# A nanobody against a Nudix hydrolase domain protein

The target, a Nudix hydrolase domain-containing protein from the Microgenomates group: MHDTKKVAVCVIFDDFGRILLQRPSDLKNFGEYQMAWYPPTGHVKEGETIEQALVREAYEELNIIIKPVELISEWEQDVPGEIAYWWKCRIIGGEIMDGEEIGEHRYFTLDEAKKIKMWPAEKKFFQKFFWKKTE

The starting nanobody: EVQLAESGGGLVEPGGSLRLSCAASGRTFSELFMGWGRQAPGKQRELVATISVNGNTDYVDSVKGRFTISRDNAKNTVYLQMNSLKPEDTAVYYCNAFRPTGYKLTLASWGQGTQVTVSS

In silico complex, binder last:
Amino acid sequence: MHDTKKVAVCVIFDDFGRILLQRPSDLKNFGEYQMAWYPPTGHVKEGETIEQALVREAYEELNIIIKPVELISEWEQDVPGEIAYWWKCRIIGGEIMDGEEIGEHRYFTLDEAKKIKMWPAEKKFFQKFFWKKTE
Amino acid sequence: EVQLAESGGGLVEPGGSLRLSCAASGRTFSELFMGWGRQAPGKQRELVATISVNGNTDYVDSVKGRFTISRDNAKNTVYLQMNSLKPEDTAVYYCNAFRPTGYKLTLASWGQGTQVTVSS
Repeated sequence: MHDTKKVAVCVIFDDFGRILLQRPSDLKNFGEYQMAWYPPTGHVKEGETIEQALVREAYEELNIIIKPVELISEWEQDVPGEIAYWWKCRIIGGEIMDGEEIGEHRYFTLDEAKKIKMWPAEKKFFQKFFWKKTE
Repeated sequence: EVQLAESGGGLVEPGGSLRLSCAASGRTFSELFMGWGRQAPGKQRELVATISVNGNTDYVDSVKGRFTISRDNAKNTVYLQMNSLKPEDTAVYYCNAFRPTGYKLTLASWGQGTQVTVSS
């Protein structure tokens, strides 16, 4: 029996309110097609808590040690059968480096994040939790 | 694993139309982002269109308004409708499958390709 696949999503803000996002750099060779930016993330493994998955993914992908702080929200994905758990996290060690999956990481202000490509479900999350409605 | 088989290529005059089909095998088609790429002679492969699990589409500027990607999850098939074809669209066209893990996409498969030739 296959349960709903859980996805851990690691939200990290620096001291200037910028959010850490990444994208796979090995896909940059698709010509002018641009891949979406996303927070550090991955599937929660069998027998693993969401918090354990957050810590593991941050280490594997970015060589950082994080402390999960609090759940912001569970959230639907664009993939049927998946549900994301968006967690506020804090870096407590390590030095950010791209991991074994070739990638790119960058801190974005929330205004800059409005201008980059994101997945639809991710963009809706930002609209609800990070981007204030302005007049 | 997912296996992909393209069809529908051929020779067409400039301004003409073709519809490519890609049959996917495997029970996970509905979980995959799908795309079409192409490789012209002497050029690098490029991705030209993608479609998400939920049917959201994206295109490179060079094909916007002329190409339409669509999918039929009941038939495990993705399509590329190509209109207003130009000689520069001549290439081998490849169906692509991407496996999402969270929000990251990993290339899972390329098909064998189908030739599209637009002869001036």

Residues are numbered sequentially along each chain, without an antibody numbering scheme. Nothing was measured in a lab: the structures were predicted, and each effect was judged by how the modelled interface scored.

At the start, the binder's CDR3 placed Y103 in a pocket formed by target V9, Y38, Q77, W86, W119 and E122. CDR2 reached target D78, V79, P80, K117 and P120. The framework and neighbouring loop residues lay against two target aromatics, F30 and Y33.

## CDR3 and the pocket

The first mutant combined F33→N in CDR1, T50→I in CDR2 and Y103→R in CDR3, and it scored below the starting design. Binder F33 had rested on target W119, T50 had hydrogen-bonded to target Y33, and Y103 had filled the pocket. The mutant could not be placed reliably on the target, and no single mutation could be blamed.

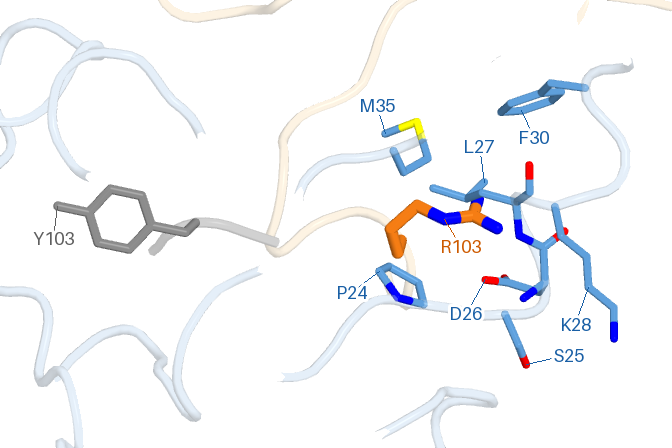
Y103→R laid onto the earlier pose, with the old side chain in gray, the new one in orange and target residues, including L27, F30 and M35, in blue. Here and below, any dashes link polar atoms that lie close in one sampled model; only those that persist from model to model count as bonds in the text.

P100→M strengthened the modelled interaction and was carried forward. The proline had touched only target V79, whereas methionine also reached W119, and binder G102 gained a backbone hydrogen bond to target Q77. A longer nonpolar side chain probably spanned this hydrophobic surface better, and removing proline may have freed the loop.

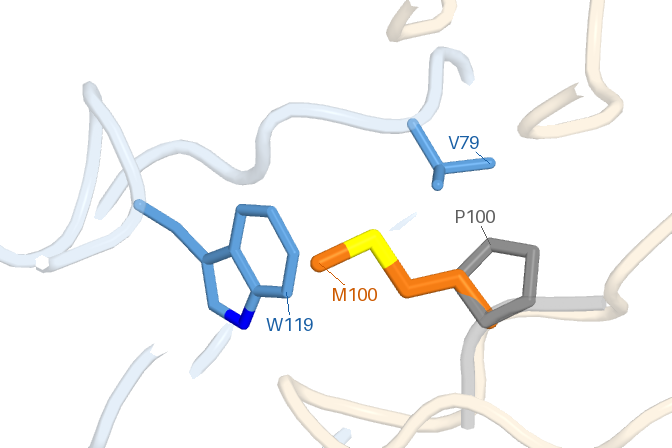
P100→M with target V79 and W119.

With K104→T and L105→N, the mutant scored far below the best design so far. K104 had formed salt bridges with target E57 and E61 and touched Y38, while L105 had lain against target M35 and W119. No dependable pose emerged, perhaps because a charge and a hydrophobic contact were removed together.

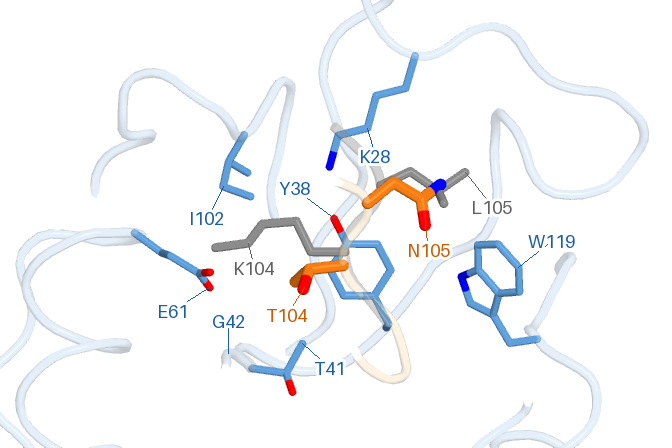
K104→T and L105→N near target Y38, E61 and W119.

T101→S with Y103→F scored higher, and both were kept. F103 gave up the tyrosine's side-chain hydrogen bonds to target Q77 and W86 but retained its packing and its backbone bond to W119, and it added V7 and T41. Where T101 had packed against target G42 and H43, serine only grazed H43, V79 and E82.

Nearby, binder G102 gained a backbone hydrogen bond to target E82, while K104 lost touch with Y38 and E57. The pocket apparently did not need the hydroxyl, though the gain belonged to the pair.

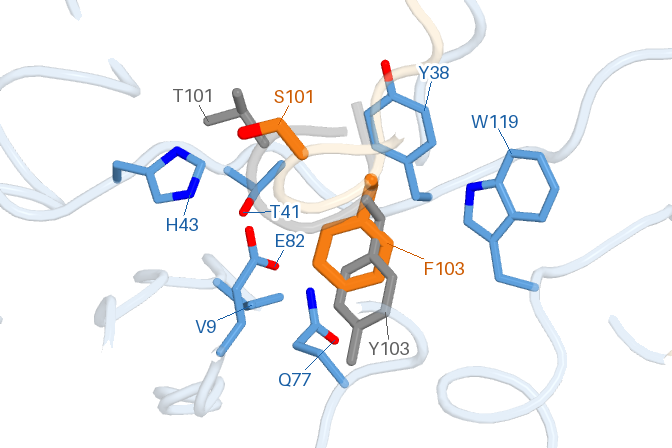
Y103→F and T101→S among target V9, Y38, T41, H43, Q77 and W119.

K104→I made the modelled interaction much weaker. Isoleucine touched target Y38 but could not replace the salt bridge to E61. The binder shifted, losing hydrogen bonds from L47 to target F30 and from T50 to target Y33. The positive charge, also removed in the threonine mutant, seemed to help position the whole nanobody.

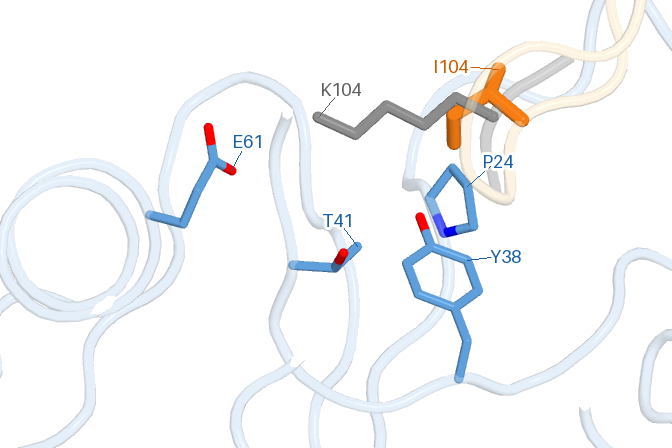
K104→I beside target Y38, T41 and E61.

## The contacts flanking the pocket

The pair F33→V and D58→N scored well below the best design so far. Valine made no lasting contact where binder F33 had met target W119. D58, in CDR2, had packed on target Y33 and formed a salt bridge with K117, but neutral asparagine merely brushed that lysine. Either loss could have mattered.

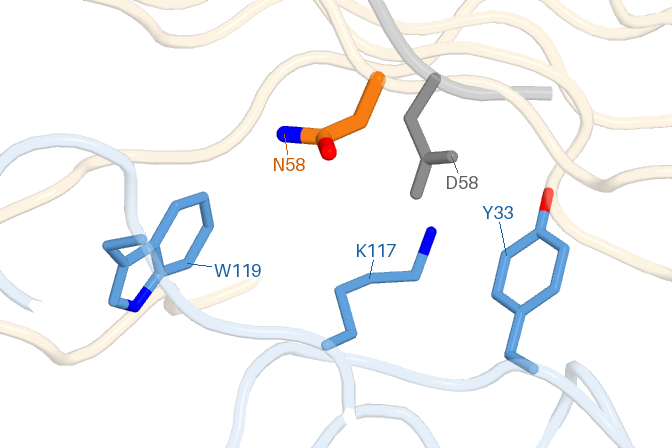
D58→N with target Y33, K117 and W119.

A large drop in score also followed N54→D with F98→P. Binder N54 had hydrogen-bonded to the backbone of target D78. Aspartate found a salt bridge with target K124 but brought its negative charge close to D78. In CDR3, proline lost the contact F98 had made with target F30, and L47's backbone bond to F30 disappeared too. The effects could not be separated.

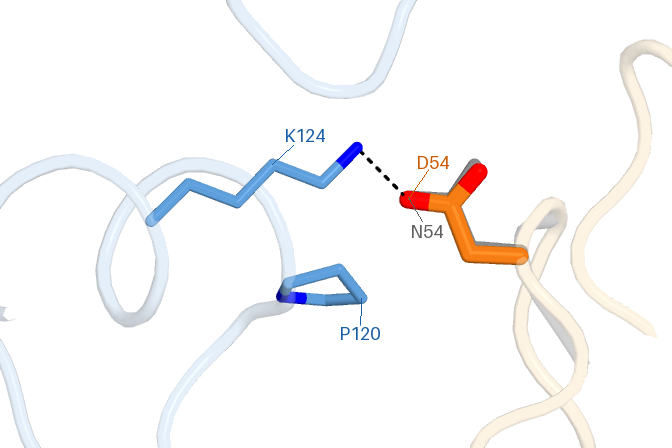
N54→D near target P120 and K124, with the old binder laid onto the new pose.

F103→R together with L105→N left the modelled interaction far weaker. The structure was too uncertain to assign new contacts. Arginine probably suited the largely nonpolar pocket poorly, and asparagine was an unlikely substitute for leucine against target M35 and W119, but neither was tested alone.

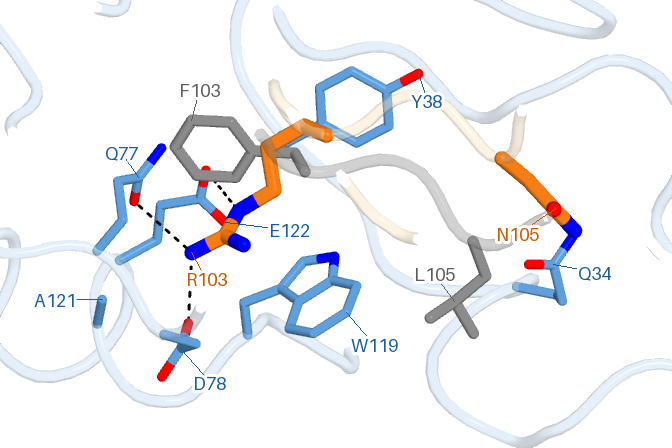
F103→R and L105→N near target Y38, Q77, W119 and E122.

## CDR2 against target Y33 and K117

On its own, D58→Y scored far below the best design so far. Tyrosine still lay against target K117, but without a salt bridge. The binder moved, L47 came away from target F30, and T50 lost its hydrogen bond to target Y33. Added bulk apparently did not make up for the missing charge.

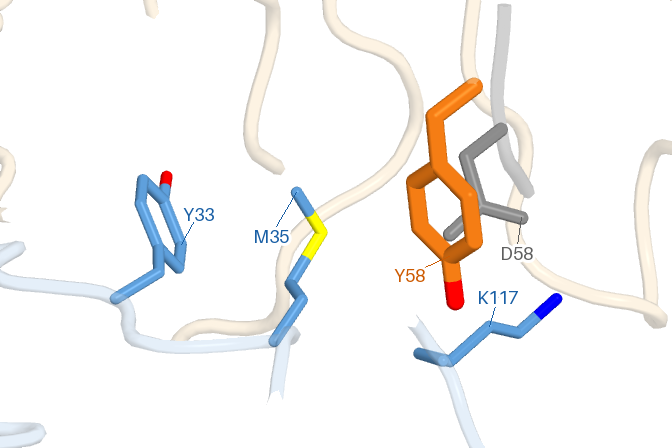
D58→Y beside target Y33, M35 and K117.

T50→V weakened the modelled interaction sharply. Valine has nearly the shape of threonine and still packed on target Y33, but it had no hydroxyl to hydrogen-bond with it. Binder D58 also lost its packing on target K117, and V60 its contact with target Y33. So small a chemical change suggested that the hydroxyl helped align this patch.

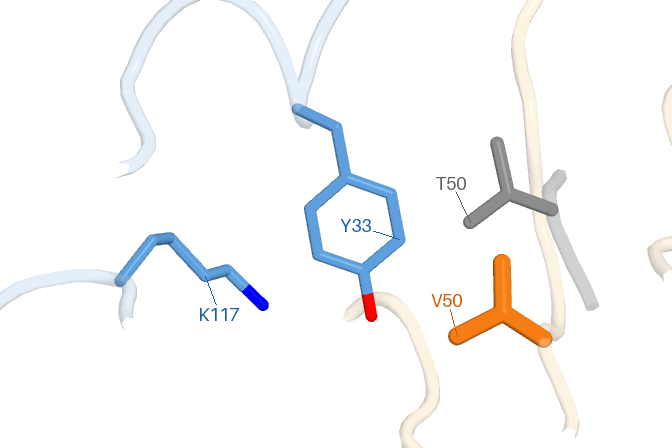
T50→V with target Y33 and K117.

T50→Y also scored below the best design so far, though less severely. The larger side chain left target Y33 for W119, and the binder shifted, bringing F98 onto that tyrosine while L47 lost its backbone bond to target F30. The new aromatic contacts may have partly offset the loss of threonine's short hydrogen bond.

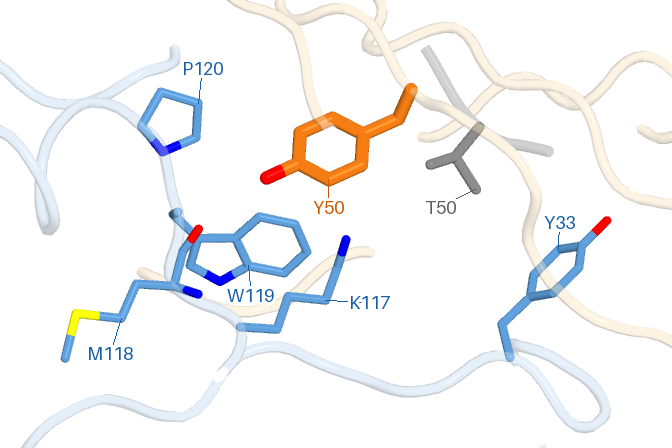
T50→Y among target Y33, K117, W119 and P120.

With D58→V, the modelled interaction became much weaker. No reliable binding pose was found, so the new contacts were unknown. Valine, being nonpolar, could not have paired with the charge of target K117 as aspartate had.

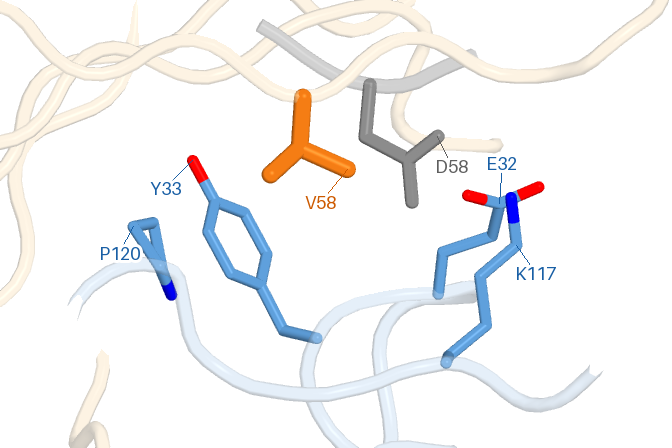
D58→V near target E32, Y33 and K117.

D58→S likewise scored far lower. Serine did hydrogen-bond to target K117, yet the binder shifted and lost the bonds from L47 to target F30 and from T50 to target Y33. Amide, aromatic, aliphatic and hydroxyl replacements had now all accompanied large drops, pointing to the negative charge as the important feature at position 58.

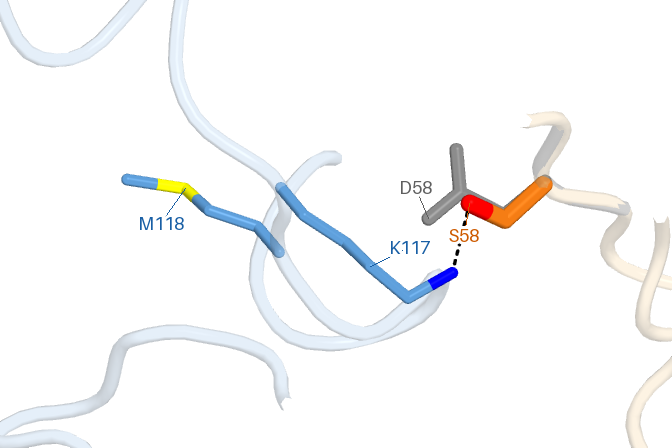
D58→S near target K117 and M118, with the old binder laid onto the new pose.

## The pocket and the target's D78–P80 loop

The mutant carrying N56→D and F103→L scored below the best design so far. Aspartate kept the asparagine's contact with target P120. Leucine still touched target V9, Y38, T41 and W86, but it lost V7, Q77, W119 and E122, including the backbone bond to W119. Incomplete filling of the pocket was the likelier cause.

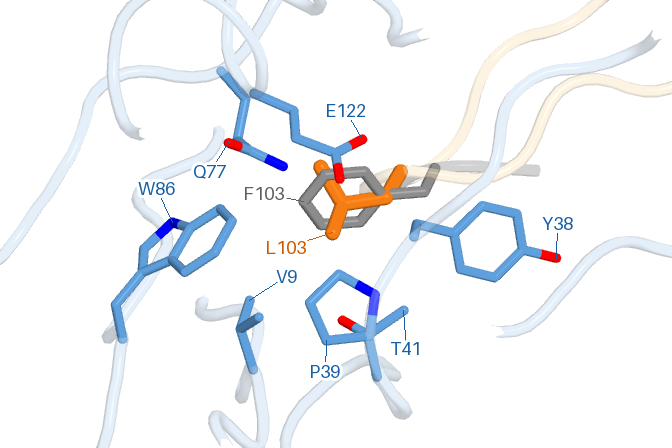
F103→L among target V9, Y38, T41, Q77 and W86.

Pairing F98→D with F103→L weakened the modelled interaction greatly. The prediction did not settle on a trustworthy pose. Since the previous leucine mutant had fallen less, replacing the aromatic partner of target F30 with a charge probably added to the loss, although the two mutants also differed at position 56.

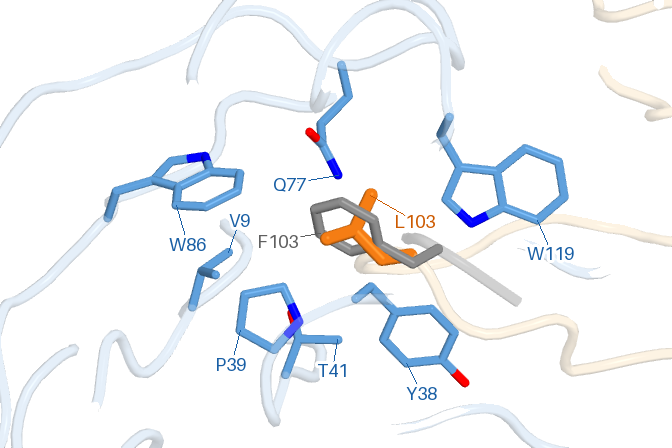
F103→L with target V9, Y38, W86 and W119.

E31→D, V53→P and N56→D together scored above the best design so far, and all were carried forward. In CDR1, D31 packed on target P80, where glutamate had made no stable contact, and binder F33 gained target D78 and V79. P53 only skimmed the same target loop, much as valine had. D56 stayed on target P120 despite lying near the like charge of D78. A closer fit of CDR1 may explain the gain, but no mutation was isolated.

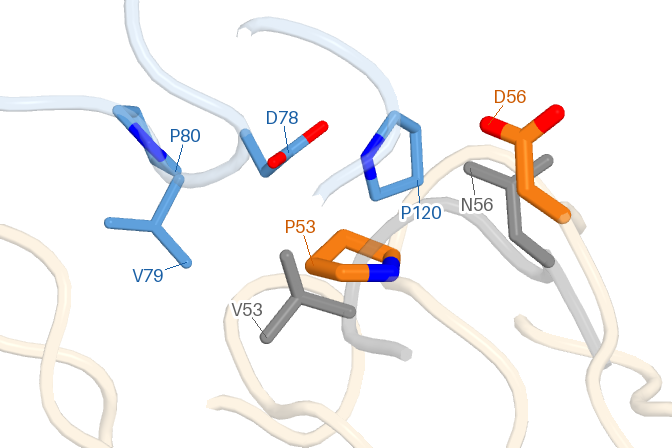
N56→D and V53→P beside target D78, V79, P80 and P120.

D31→E, N96→H and F103→I gave a much weaker modelled interaction. Restoring glutamate lost the contact with target P80. Binder N96 had touched target F30, whereas histidine packed on and hydrogen-bonded to target Y33. Isoleucine kept only Y38 and T41 of the pocket, and the binder shifted. The poorly filled pocket echoed the leucine result, though any of these mutations could have contributed.

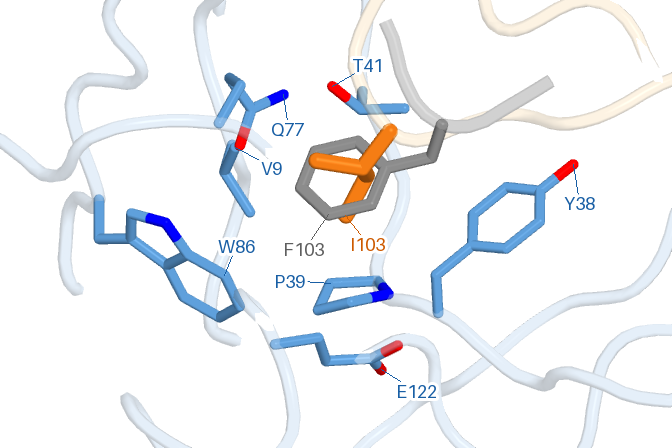
F103→I among target V9, Y38, T41, Q77 and W86.

## The interface as a whole

The best design overall carried E31→D, V53→P, N56→D, P100→M, T101→S and Y103→F. It scored far above the start, and its interface was predicted with moderate confidence.

Its sequence: EVQLAESGGGLVEPGGSLRLSCAASGRTFSDLFMGWGRQAPGKQRELVATISPNGDTDYVDSVKGRFTISRDNAKNTVYLQMNSLKPEDTAVYYCNAFRMSGFKLTLASWGQGTQVTVSS

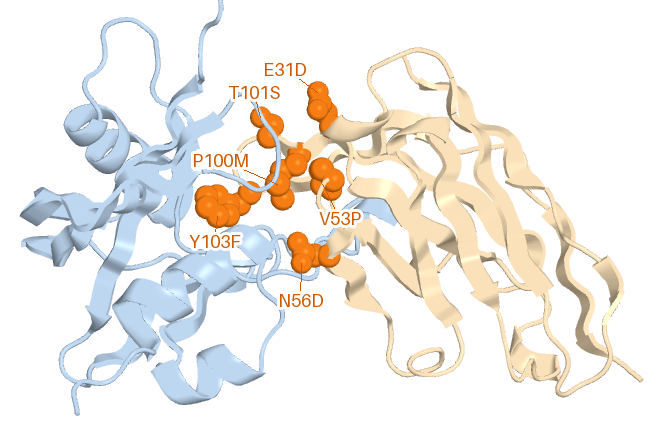
The whole final complex, with the target in pale blue, the binder in pale orange and the side chains that differ from the start as orange spheres.

The predictions favored an aromatic ring at binder position 103, filling the pocket between target V7, V9, Y38, T41, W86 and W119, with backbone hydrogen bonds from F103 and G102 securing the loop. Around it they favored nonpolar side chains: methionine at 100 across target V79 and W119, F33 and L105 on W119, and L47 and F98 on target F30. Of these, only the methionine was tested alone. Aspartate at 31, against target P80, was favored as part of a combination.

Among polar positions, the predictions favored aspartate at 58 opposite target K117, threonine at 50 and lysine at 104. Single replacements at each lowered the score, although the bonds from T50 to target Y33 and from K104 to target E61 were not evident in the final model.

The changes to avoid, by these predictions, were neutralizing D58 or K104 and replacing T50 with a nonpolar or bulky residue. On the less direct evidence of combined mutations, arginine or an aliphatic side chain at 103 was also disfavored, as was giving up the hydrophobic side chains at 33, 98 and 105.